# Mutating a minibinder against octanoyltransferase

The target is octanoyltransferase.

Target sequence: MPHLIRVDLGEVDYDTAVREMAGWADERRAGVAPDRLFLLSHPPVITYGRRTPPGDLPADLSAIPAVMVDRGGNATYHGPGQLVGYLVMDLRRWGPVDVVRWLELGLIDALESLGFAAHRRDTPPGSPSLVGVWTPGDRKVASIGMRIRGGVTTHGFALNISTDLAVFERFVACSLDDVAMTSLHELAAEQGVRPPSDAEVRDAVATGLSAALVAG

Starting binder sequence: MYFKTYDAMFAYVLEELEKFLEENPDATADEVEDFLEEQGKQTDGEGIIEAAIDPFMEKYEEWKNR

Modelled complex:
């Protein structure tokens, strides 16, 4: 029976991770590796698409490298304190039909298990995408961006644990000018509780996604 | 609209793209991406078409160059 194998990594250069991920996807597509969740972090980087409006990017990019990704639309940030999860899953025979909704719901379950209320938002017609994980006051705590080629996923999510939120003030993330970003450390401080460790967050995410996968 | 499998969703959207291209022979890449994004909103599962956009854009490029 297929299940999601967890692979813990440390800090991985963005371009290195993208090259490795292409190989992981080829292995899965060929059926020589199982569905996998890679948990990692990146050094500071802004990623953007070819359709990203120039006004969405920071005026001075010299402090943080920017990398164009092969898909339209959205600028985002990765950096220390942000947990990145890459999902390499074969959807052709098994797995959720709506893998993005599956990922939203699994991350919501993980955050709720850690004591943080979370929700998804429906995207209004004609509006930029609201896909992601949100918290009370409609502050975004996790960004989701997946790719599917030949029925196999790559990329996944970025969850702010102790992320430097000031970076998000320097550009327009996800084409959403008025979106407030948050982190688990910020939420924990507001609740007067200890923030979760990276290891606790990794455990909750792996558990939440594995449980969500059983249904679909 | 609900699909039982990823493959069924993919086949449906591909057919809709072919119809769109027949009706819009001068469609640009941006217009095709906009069409595909709207299909995602109509087929259940926000973002799934954005996730799977590359294979559809490859079909557009093949069609454009025939």
């Amino acid at each position: 029976m297929p299940h999601l194998i967890r692979v813990d990594l440390g800090e991985v250069d963005y371009d290195t991770a993208v090259r490795e991920m292409a190989g992981w996807a080829d292995e899965r597509r060929a059926g020589v590796a199982p569905d996998r969740l890679f948990l990692l972090s990146h050094p500071p980087v802004i990623t953007y698409g070819r359709r990203t409006p120039p006004g969405d990017l920071p005026a001075d990019l010299s402090a943080i490298p920017a990398v164009m990704v092969d898909r339209g639309g959205n600028a985002t940030y990765h950096g220390p304190g942000q947990l990145v999860g890459y999902l390499v899953m074969d959807l052709r025979r098994w797995g959720p039909v709506d893998v993005v909704r599956w990922l939203e719901l699994g991350l919501i379950d993980a955050l709720e298990s850690l004591g943080f209320a979370a929700h998804r938002r429906d995207t209004p017609p004609g509006s930029p995408s609201l896909v992601g994980v949100w918290t009370p006051g409609d502050r975004k705590v996790a960004s989701i961006g997946m790719r599917i080629r030949g029925g196999v996923t790559t990329h996944g999510f970025a969850l702010n644990i102790s992320t430097d939120l000031a970076v998000f003030e320097r550009f327009v993330a996800c084409s959403l000018d008025d979106v407030a970003m948050t982190s688990l450390h910020e939420l924990a401080a507001e609740q007067g509780v200890r923030p979760p460790s990276d290891a606790e967050v990794r455990d909750a995410v792996a558990t939440g996604l594995s449980a969500a996968l059983v249904a679909g | 609209m609900y699909f039982k499998t990823y493959d069924a969703m993919f086949a449906y959207v591909l057919e809709e793209l072919e119809k769109f291209l027949e009706e819009n022979p001068d469609a640009t890449a941006d217009e095709v991406e906009d069409f595909l994004e709207e299909q995602g909103k109509q087929t259940d599962g926000e973002g799934i078409i954005e996730a799977a956009i590359d294979p559809f854009m490859e079909k557009y490029e093949e069609w454009k160059n025939r």

All structures and binding effects here are computed, not measured, and would need experiments to confirm them.

## Candidate 1

Q: Is the predicted effect of binder mutations Tyr6Phe + Glu46Gln on affinity enhancing, neutral, or detrimental?

A: Detrimental. In the starting binder, Tyr6 in helix 1 rests against target Leu91, Ile148 and Gly151, while Glu46 in helix 3 meets target Thr123. The mutations remove a hydroxyl and a negative charge. The candidate cannot be placed reliably on the target, so which loss matters is unclear. The start remains the working design.

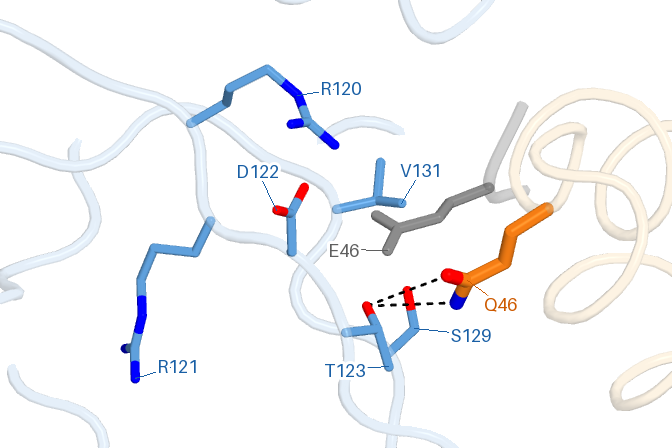
Glu46Gln, with the old side chain gray, the new one orange, and target residues including Thr123, Ser129 and Val131 blue. Dashes in these pictures mark polar contacts in a single prediction; the discussion ignores those that don't recur across predictions.

## Candidate 2

Q: Where does the prediction put Glu46Asp + Ala51Asn: stronger binder, weaker binder, or no change?

A: Weaker binder. Binder Ala51 in helix 3 nestles against target strand residues Met146 and Ile148, sharing a backbone hydrogen bond with the latter. A larger, polar asparagine may suit this hydrophobic spot poorly, but binder residue 46 also shortens, and no dependable complex emerges. Neither mutation is kept.

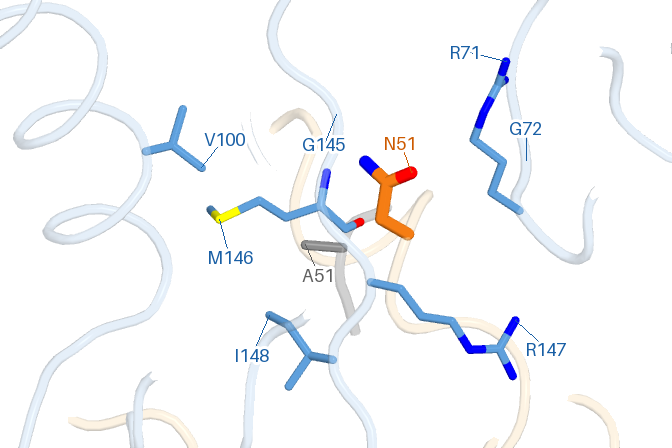
Ala51Asn beside target Val100, Met146, Arg147 and Ile148.

## Candidate 3

Q: What is the expected binding outcome of Asp7Glu + Lys41Asn + Ile48Tyr?

A: Probably diminished binding. Binder Asp7 only grazes target Arg92, and binder Lys41 the target loop around Pro125. Ile48 in helix 3 sits against target Ile148, where a bulky tyrosine might crowd the fit. The new arrangement is too uncertain to check this, and the working design stays.

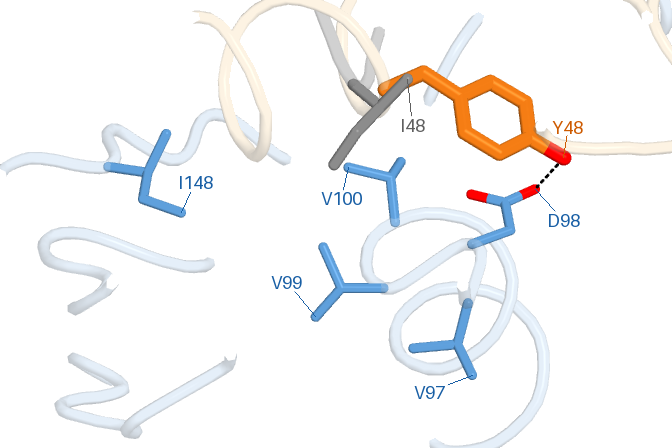
Ile48Tyr near target Val97 through Val100 and Ile148.

## Candidate 4

Q: How should we classify the computed effect of Phe3Val + Tyr6Met on affinity: enhancing, neutral, or detrimental?

A: Detrimental. Both mutations remove aromatic rings, one from a binder loop that brushes target Val97, the other from the contact with target Leu91, Ile148 and Gly151. The replacements may cover less hydrophobic surface, though their placement is unresolved. The pair is set aside.

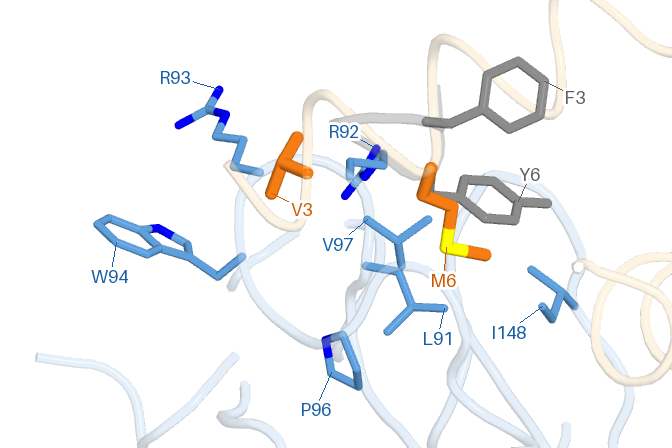
Tyr6Met + Phe3Val, overlaid on the earlier pose, with target Leu91, Val97 and Ile148.

## Candidate 5

Q: Is Glu46His + Ala51Asp modelled as a stronger binder, a weaker binder, or no change?

A: A weaker binder. Aspartate would bring a charge against target Met146 and Ile148, where shedding water is likely to be costly. Histidine also alters the side chain facing target Thr123, and no trustworthy structure helps separate the effects. We stay with the start.

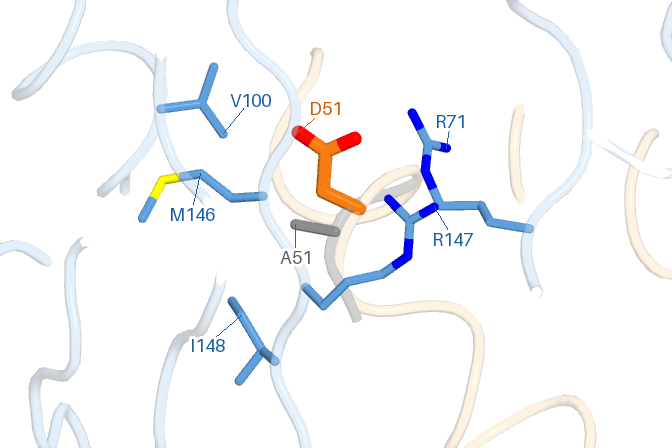
Ala51Asp, superimposed on the earlier pose, with target Met146, Arg147 and Ile148.

## Candidate 6

Q: What should we expect for binding from Asp54Glu + Pro55Gln?

A: Probably improved binding. Both sites lie in binder helix 3. Asp54 sits near the like charge of target Asp70, whereas the longer Glu54 forms salt bridges with target Arg147 and Arg149. Pro55 hardly reaches the target, but Gln55 lies along target Arg149 and hydrogen bonds to the backbone of Gly150. Removing proline may also steady the helix.

Either mutation could drive the gain, which comes despite binder Asp30 losing target Arg50 and binder Ala52 easing off target Ile148. Both enter the working design.

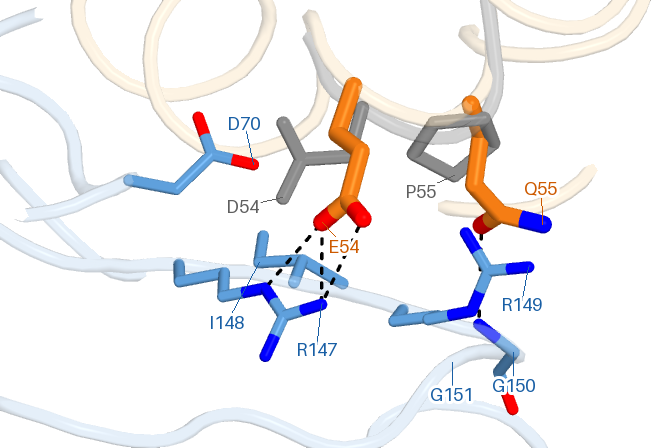
Asp54Glu + Pro55Gln with target Asp70, Arg147, Arg149 and Gly150.

## Candidate 7

Q: For predicted affinity, is Gly45Leu + Glu50Gln enhancing, neutral, or detrimental?

A: Strongly enhancing. The local contacts do not explain it. Binder loop residue 45 has no lasting target contact before or after, and Gln50 in helix 3 gives up glutamate's hydrogen bond to the backbone of target Gly73.

The benefit may be indirect: binder Glu38 now bonds to the backbone of target Gly126, binder Lys41 leans on target Pro125, and binder Asp44 forms a salt bridge with target Arg101, although binder Tyr6 leaves target Gly151. Both mutations are carried forward.

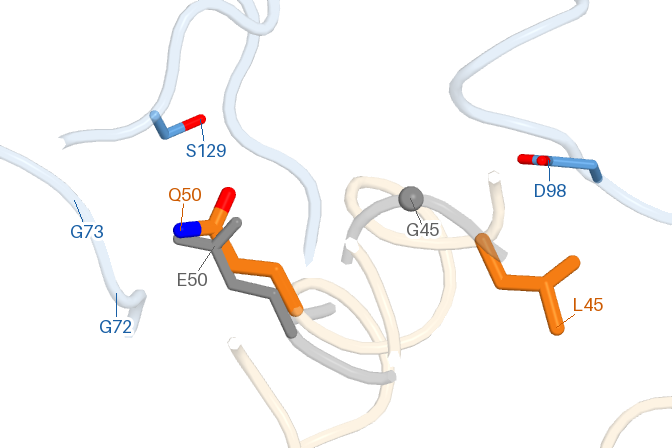
Glu50Gln + Gly45Leu with target Gly72, Gly73, Asp98 and Ser129.

## Candidate 8

Q: Which predicted bin fits Asp44Asn + Glu46Gln + Gln55Glu: stronger binder, weaker binder, or no change?

A: Essentially no change. Asn44 replaces the salt bridge to target Arg101 with hydrogen bonding. Gln46 holds target Thr123 but releases Ser129 and Val131. Glu55 stays against target Arg149 and bonds to the backbone of Gly150, while binder Glu54 loses its bridge to that arginine. Gains and losses may cancel, and the working design is unchanged.

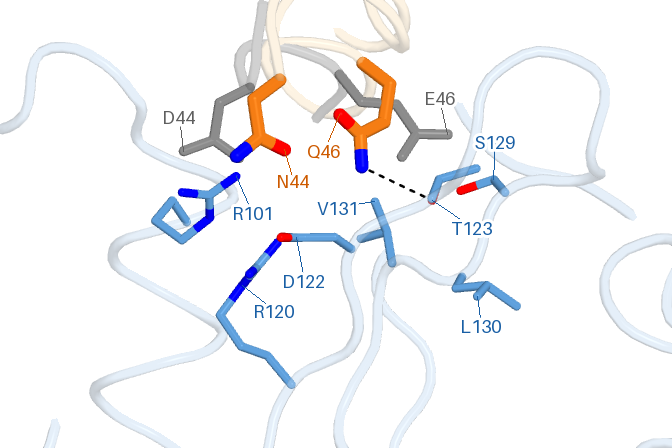
Glu46Gln + Asp44Asn with target Arg101, Thr123, Ser129 and Val131.

## Candidate 9

Q: What binding outcome is expected for Asp44Asn + Leu45Gly + Ile48Ala?

A: Probably much improved binding. Ile48 presses its side chain against target Asp98 and Ile148; Ala48 instead hydrogen bonds to Asp98 through its own backbone. Asn44 trades the salt bridge with target Arg101 for contact with Val97, and removes a like charge near target Asp122. The restored Gly45 only skims the surface.

Binder Met9 gains target Val97, and binder Glu37 takes over from Glu38 at target Gly126, though binder Asp34 loses target Arg51. A smaller residue 48 plausibly lets the start of helix 3 settle onto target Asp98, but no mutation is tested alone. All three join the working design.

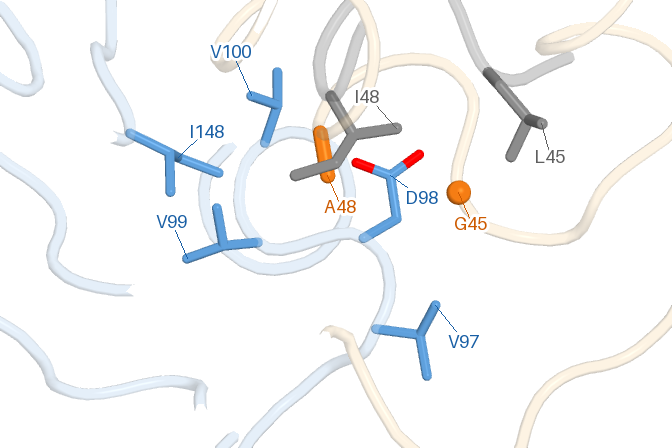
Ile48Ala + Leu45Gly with target Val97, Asp98 and Ile148.

## Candidate 10

Q: Would you call the modelled affinity effect of Glu37Asn + Lys41Leu enhancing, neutral, or detrimental?

A: Strongly detrimental. These helix 2 residues hold a target loop: Glu37 bonds to the backbone of target Gly126, and Lys41 to that of target Thr123 while lying against Pro125. Asparagine has less reach, and leucine's side chain cannot hydrogen bond. That may explain the drop, though no convincing complex is obtained. Both are discarded.

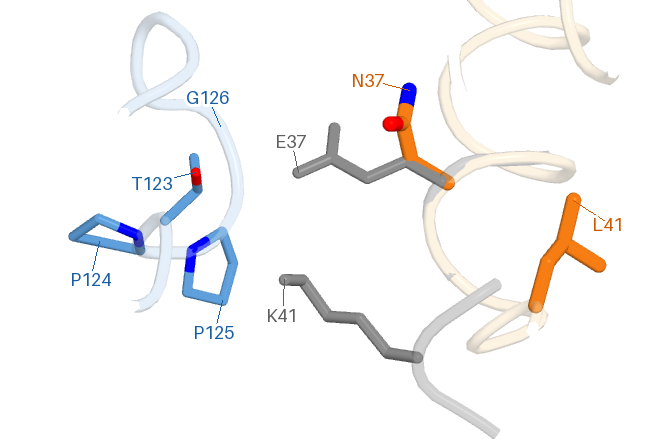
Lys41Leu + Glu37Asn, placed on the earlier pose, with target Thr123 through Gly126.

## Candidate 11

Q: Does the prediction sort Asp7Glu + Gly45Ser under stronger binder, weaker binder, or no change?

A: No appreciable change. Glu7 touches target Arg92 as aspartate does, and Ser45 remains at the fringe of target Val97 and Asp98. Binder Glu46 gains a salt bridge to target Arg101, while binder Asn44 slips off target Val97. These modest substitutions appear tolerated together, but are not adopted.

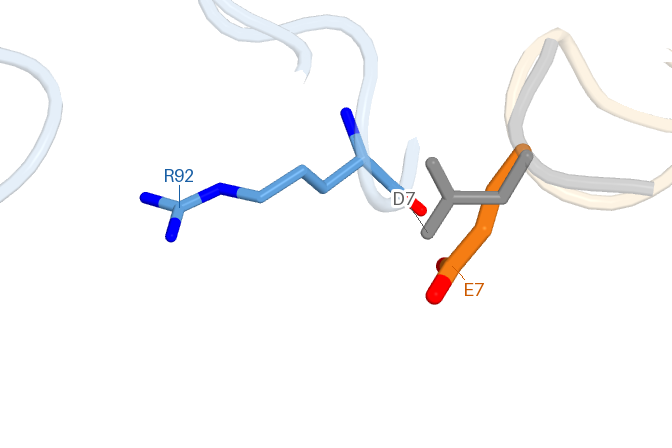
Asp7Glu beside target Arg92.

## Candidate 12

Q: What is Tyr6Phe + Ala51Ile expected to do to binding?

A: Probably diminish it. Phe6 preserves tyrosine's contacts. Ile51 reaches target Val100 but loses the backbone hydrogen bond with target Ile148, and binder Glu37 and Lys41 lose their hold on the target loop. The branched side chain may prop the helix away from the strand, although its effect is not isolated. The working design stands.

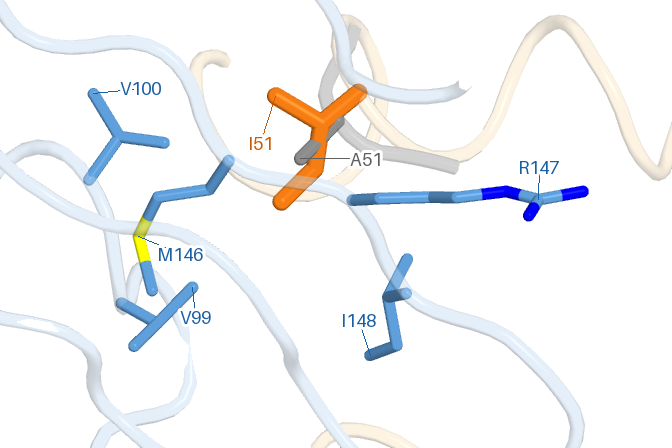
Ala51Ile among target Val100, Met146 and Ile148.

## Candidate 13

Q: Is Ala48Pro + Lys59Glu enhancing, neutral, or detrimental to computed affinity?

A: Strongly detrimental. Proline lacks the backbone NH that Ala48 probably donates to target Asp98. Lys59 in helix 3 has no persistent target partner, making proline the likelier cause, but the charge reversal could contribute and the bound geometry is uncertain. Neither is retained.

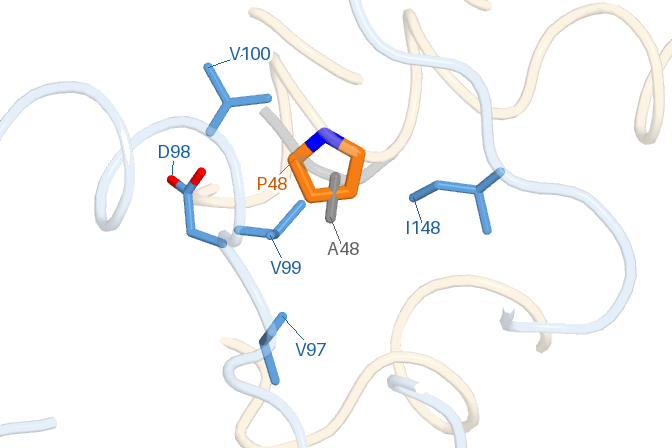
Ala48Pro near target Val97, Asp98 and Ile148.

## Candidate 14

Q: Stronger binder, weaker binder, or no change: what is predicted for Ala48Ile + Glu58Met?

A: A much weaker binder. Ile48 makes hydrophobic contact with target Leu91, Val99 and Ile148, but its backbone no longer bonds to Asp98. In helix 3, neutral Met58 forfeits the salt bridge to target Arg149. Binder helix 2 exchanges its hydrogen bonds to the target loop for salt bridges with target Arg51. The new contacts apparently fail to compensate, so we keep Ala48 and Glu58.

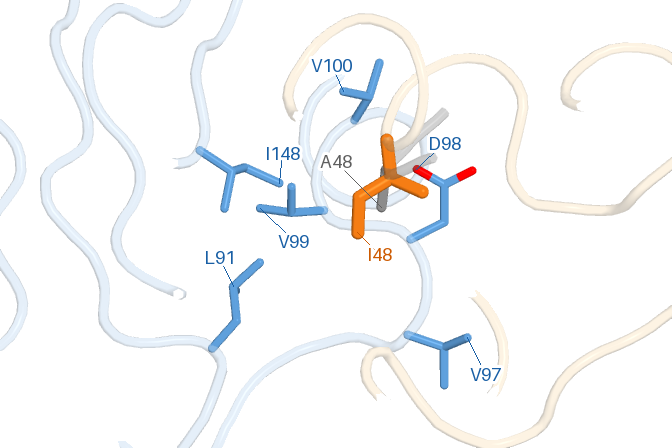
Ala48Ile with target Leu91, Asp98, Val99 and Ile148.

## Candidate 15

Q: What binding outcome should we expect from Ala51Pro + Gln55Tyr?

A: Probably greatly diminished binding. Proline could distort helix 3 just where binder Ala51 pairs with the backbone of target Ile148. Tyrosine may also fail to reproduce glutamine's fit at target Arg149 and Gly150. With no reliable docking, both ideas remain inferences. The candidate is dropped.

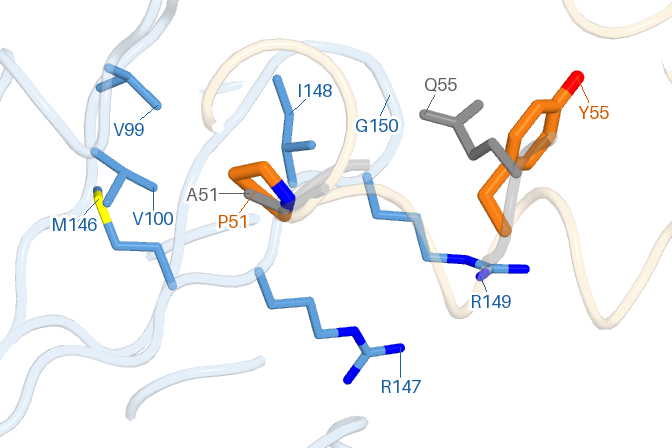
Ala51Pro + Gln55Tyr with target Met146 through Gly150.

## Candidate 16

Q: How does Asn44His + Ala48Asn + Glu54Gln rate for predicted affinity: enhancing, neutral, or detrimental?

A: Detrimental. His44 makes only glancing contact with target Val97. Asn48 bonds to the backbones of target Val97 and Val99 but loses its own backbone bond to Asp98. Gln54 offers a hydrogen bond to target Arg147 in place of salt bridges to Arg147 and Arg149. Any of these changes could cost, and none is carried forward.

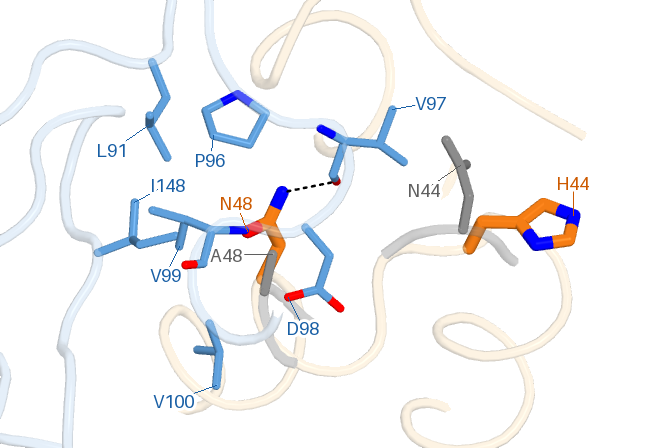
Ala48Asn + Asn44His with target Val97, Asp98, Val99 and Ile148.

## Candidate 17

Q: What is the expected binding outcome of Lys41Gln + Ala52Asp?

A: Probably sharply diminished binding. Ala52 in helix 3 scarcely meets target Ile148, whereas Asp52 pairs with its backbone and forms a salt bridge with target Arg149. However, the binder now sits differently, and Gln41 loses lysine's contacts with target Thr123 and Pro125. An attractive local contact seems unable to offset the wider rearrangement. The working design is retained.

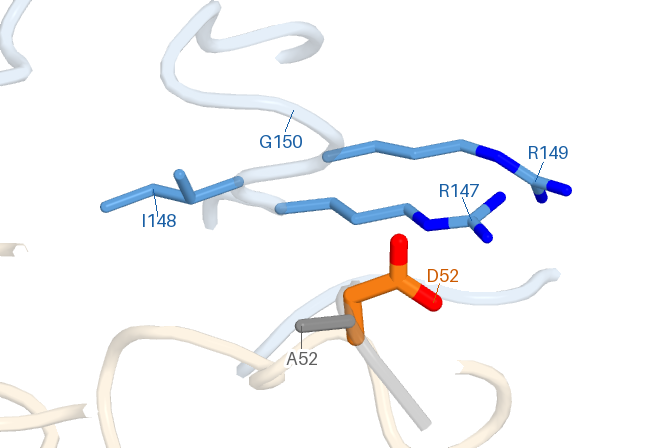
Ala52Asp, with the old binder laid onto the new pose, beside target Arg147 through Gly150.

## What this target wants

Candidate 9 is the best overall and is predicted to bind far better than the start, from which it differs by Asp44Asn + Ile48Ala + Glu50Gln + Asp54Glu + Pro55Gln.

Its sequence: MYFKTYDAMFAYVLEELEKFLEENPDATADEVEDFLEEQGKQTNGEGAIQAAIEQFMEKYEEWKNR

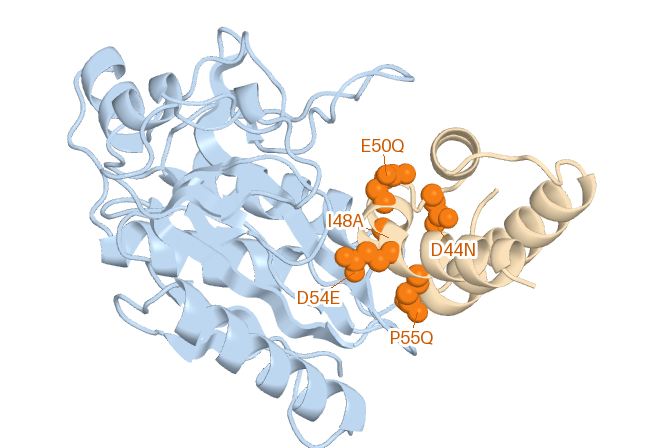
The whole final complex, with the target pale blue, the binder pale orange, and side chains that differ from the start as orange spheres.

The predictions favor small side chains where binder helix 3 uses its backbone. Ala48 joins Glu46 and Gly47 in backbone hydrogen bonding to target Asp98, and Ala51 fits against target Met146 through Ile148. Further along, they favor long acidic or polar side chains: Glu54 for target Arg147 and Arg149, Gln55 for target Arg149 and Gly150, and Glu58 for target Arg149.

Around this core, the favored binder lays aromatic Tyr6 on target Leu91 and Ile148, Asp7 on target Arg92, and Met9 and Asn44 on target Val97. In helix 2, the long, hydrogen-bonding Glu37 and Lys41 reach the target loop from Thr123 to Gly126, while Glu33 pairs with target Arg51.

Because the mutations come in groups, lessons about single positions are inferences. Within that limit, the predictions discourage larger residues or proline at binder positions 48 and 51, neutralizing 54 or 58, and shortening 37 or 41. Above all, they tend to favor preserving the backbone hydrogen bonds over adding side-chain contacts at their expense.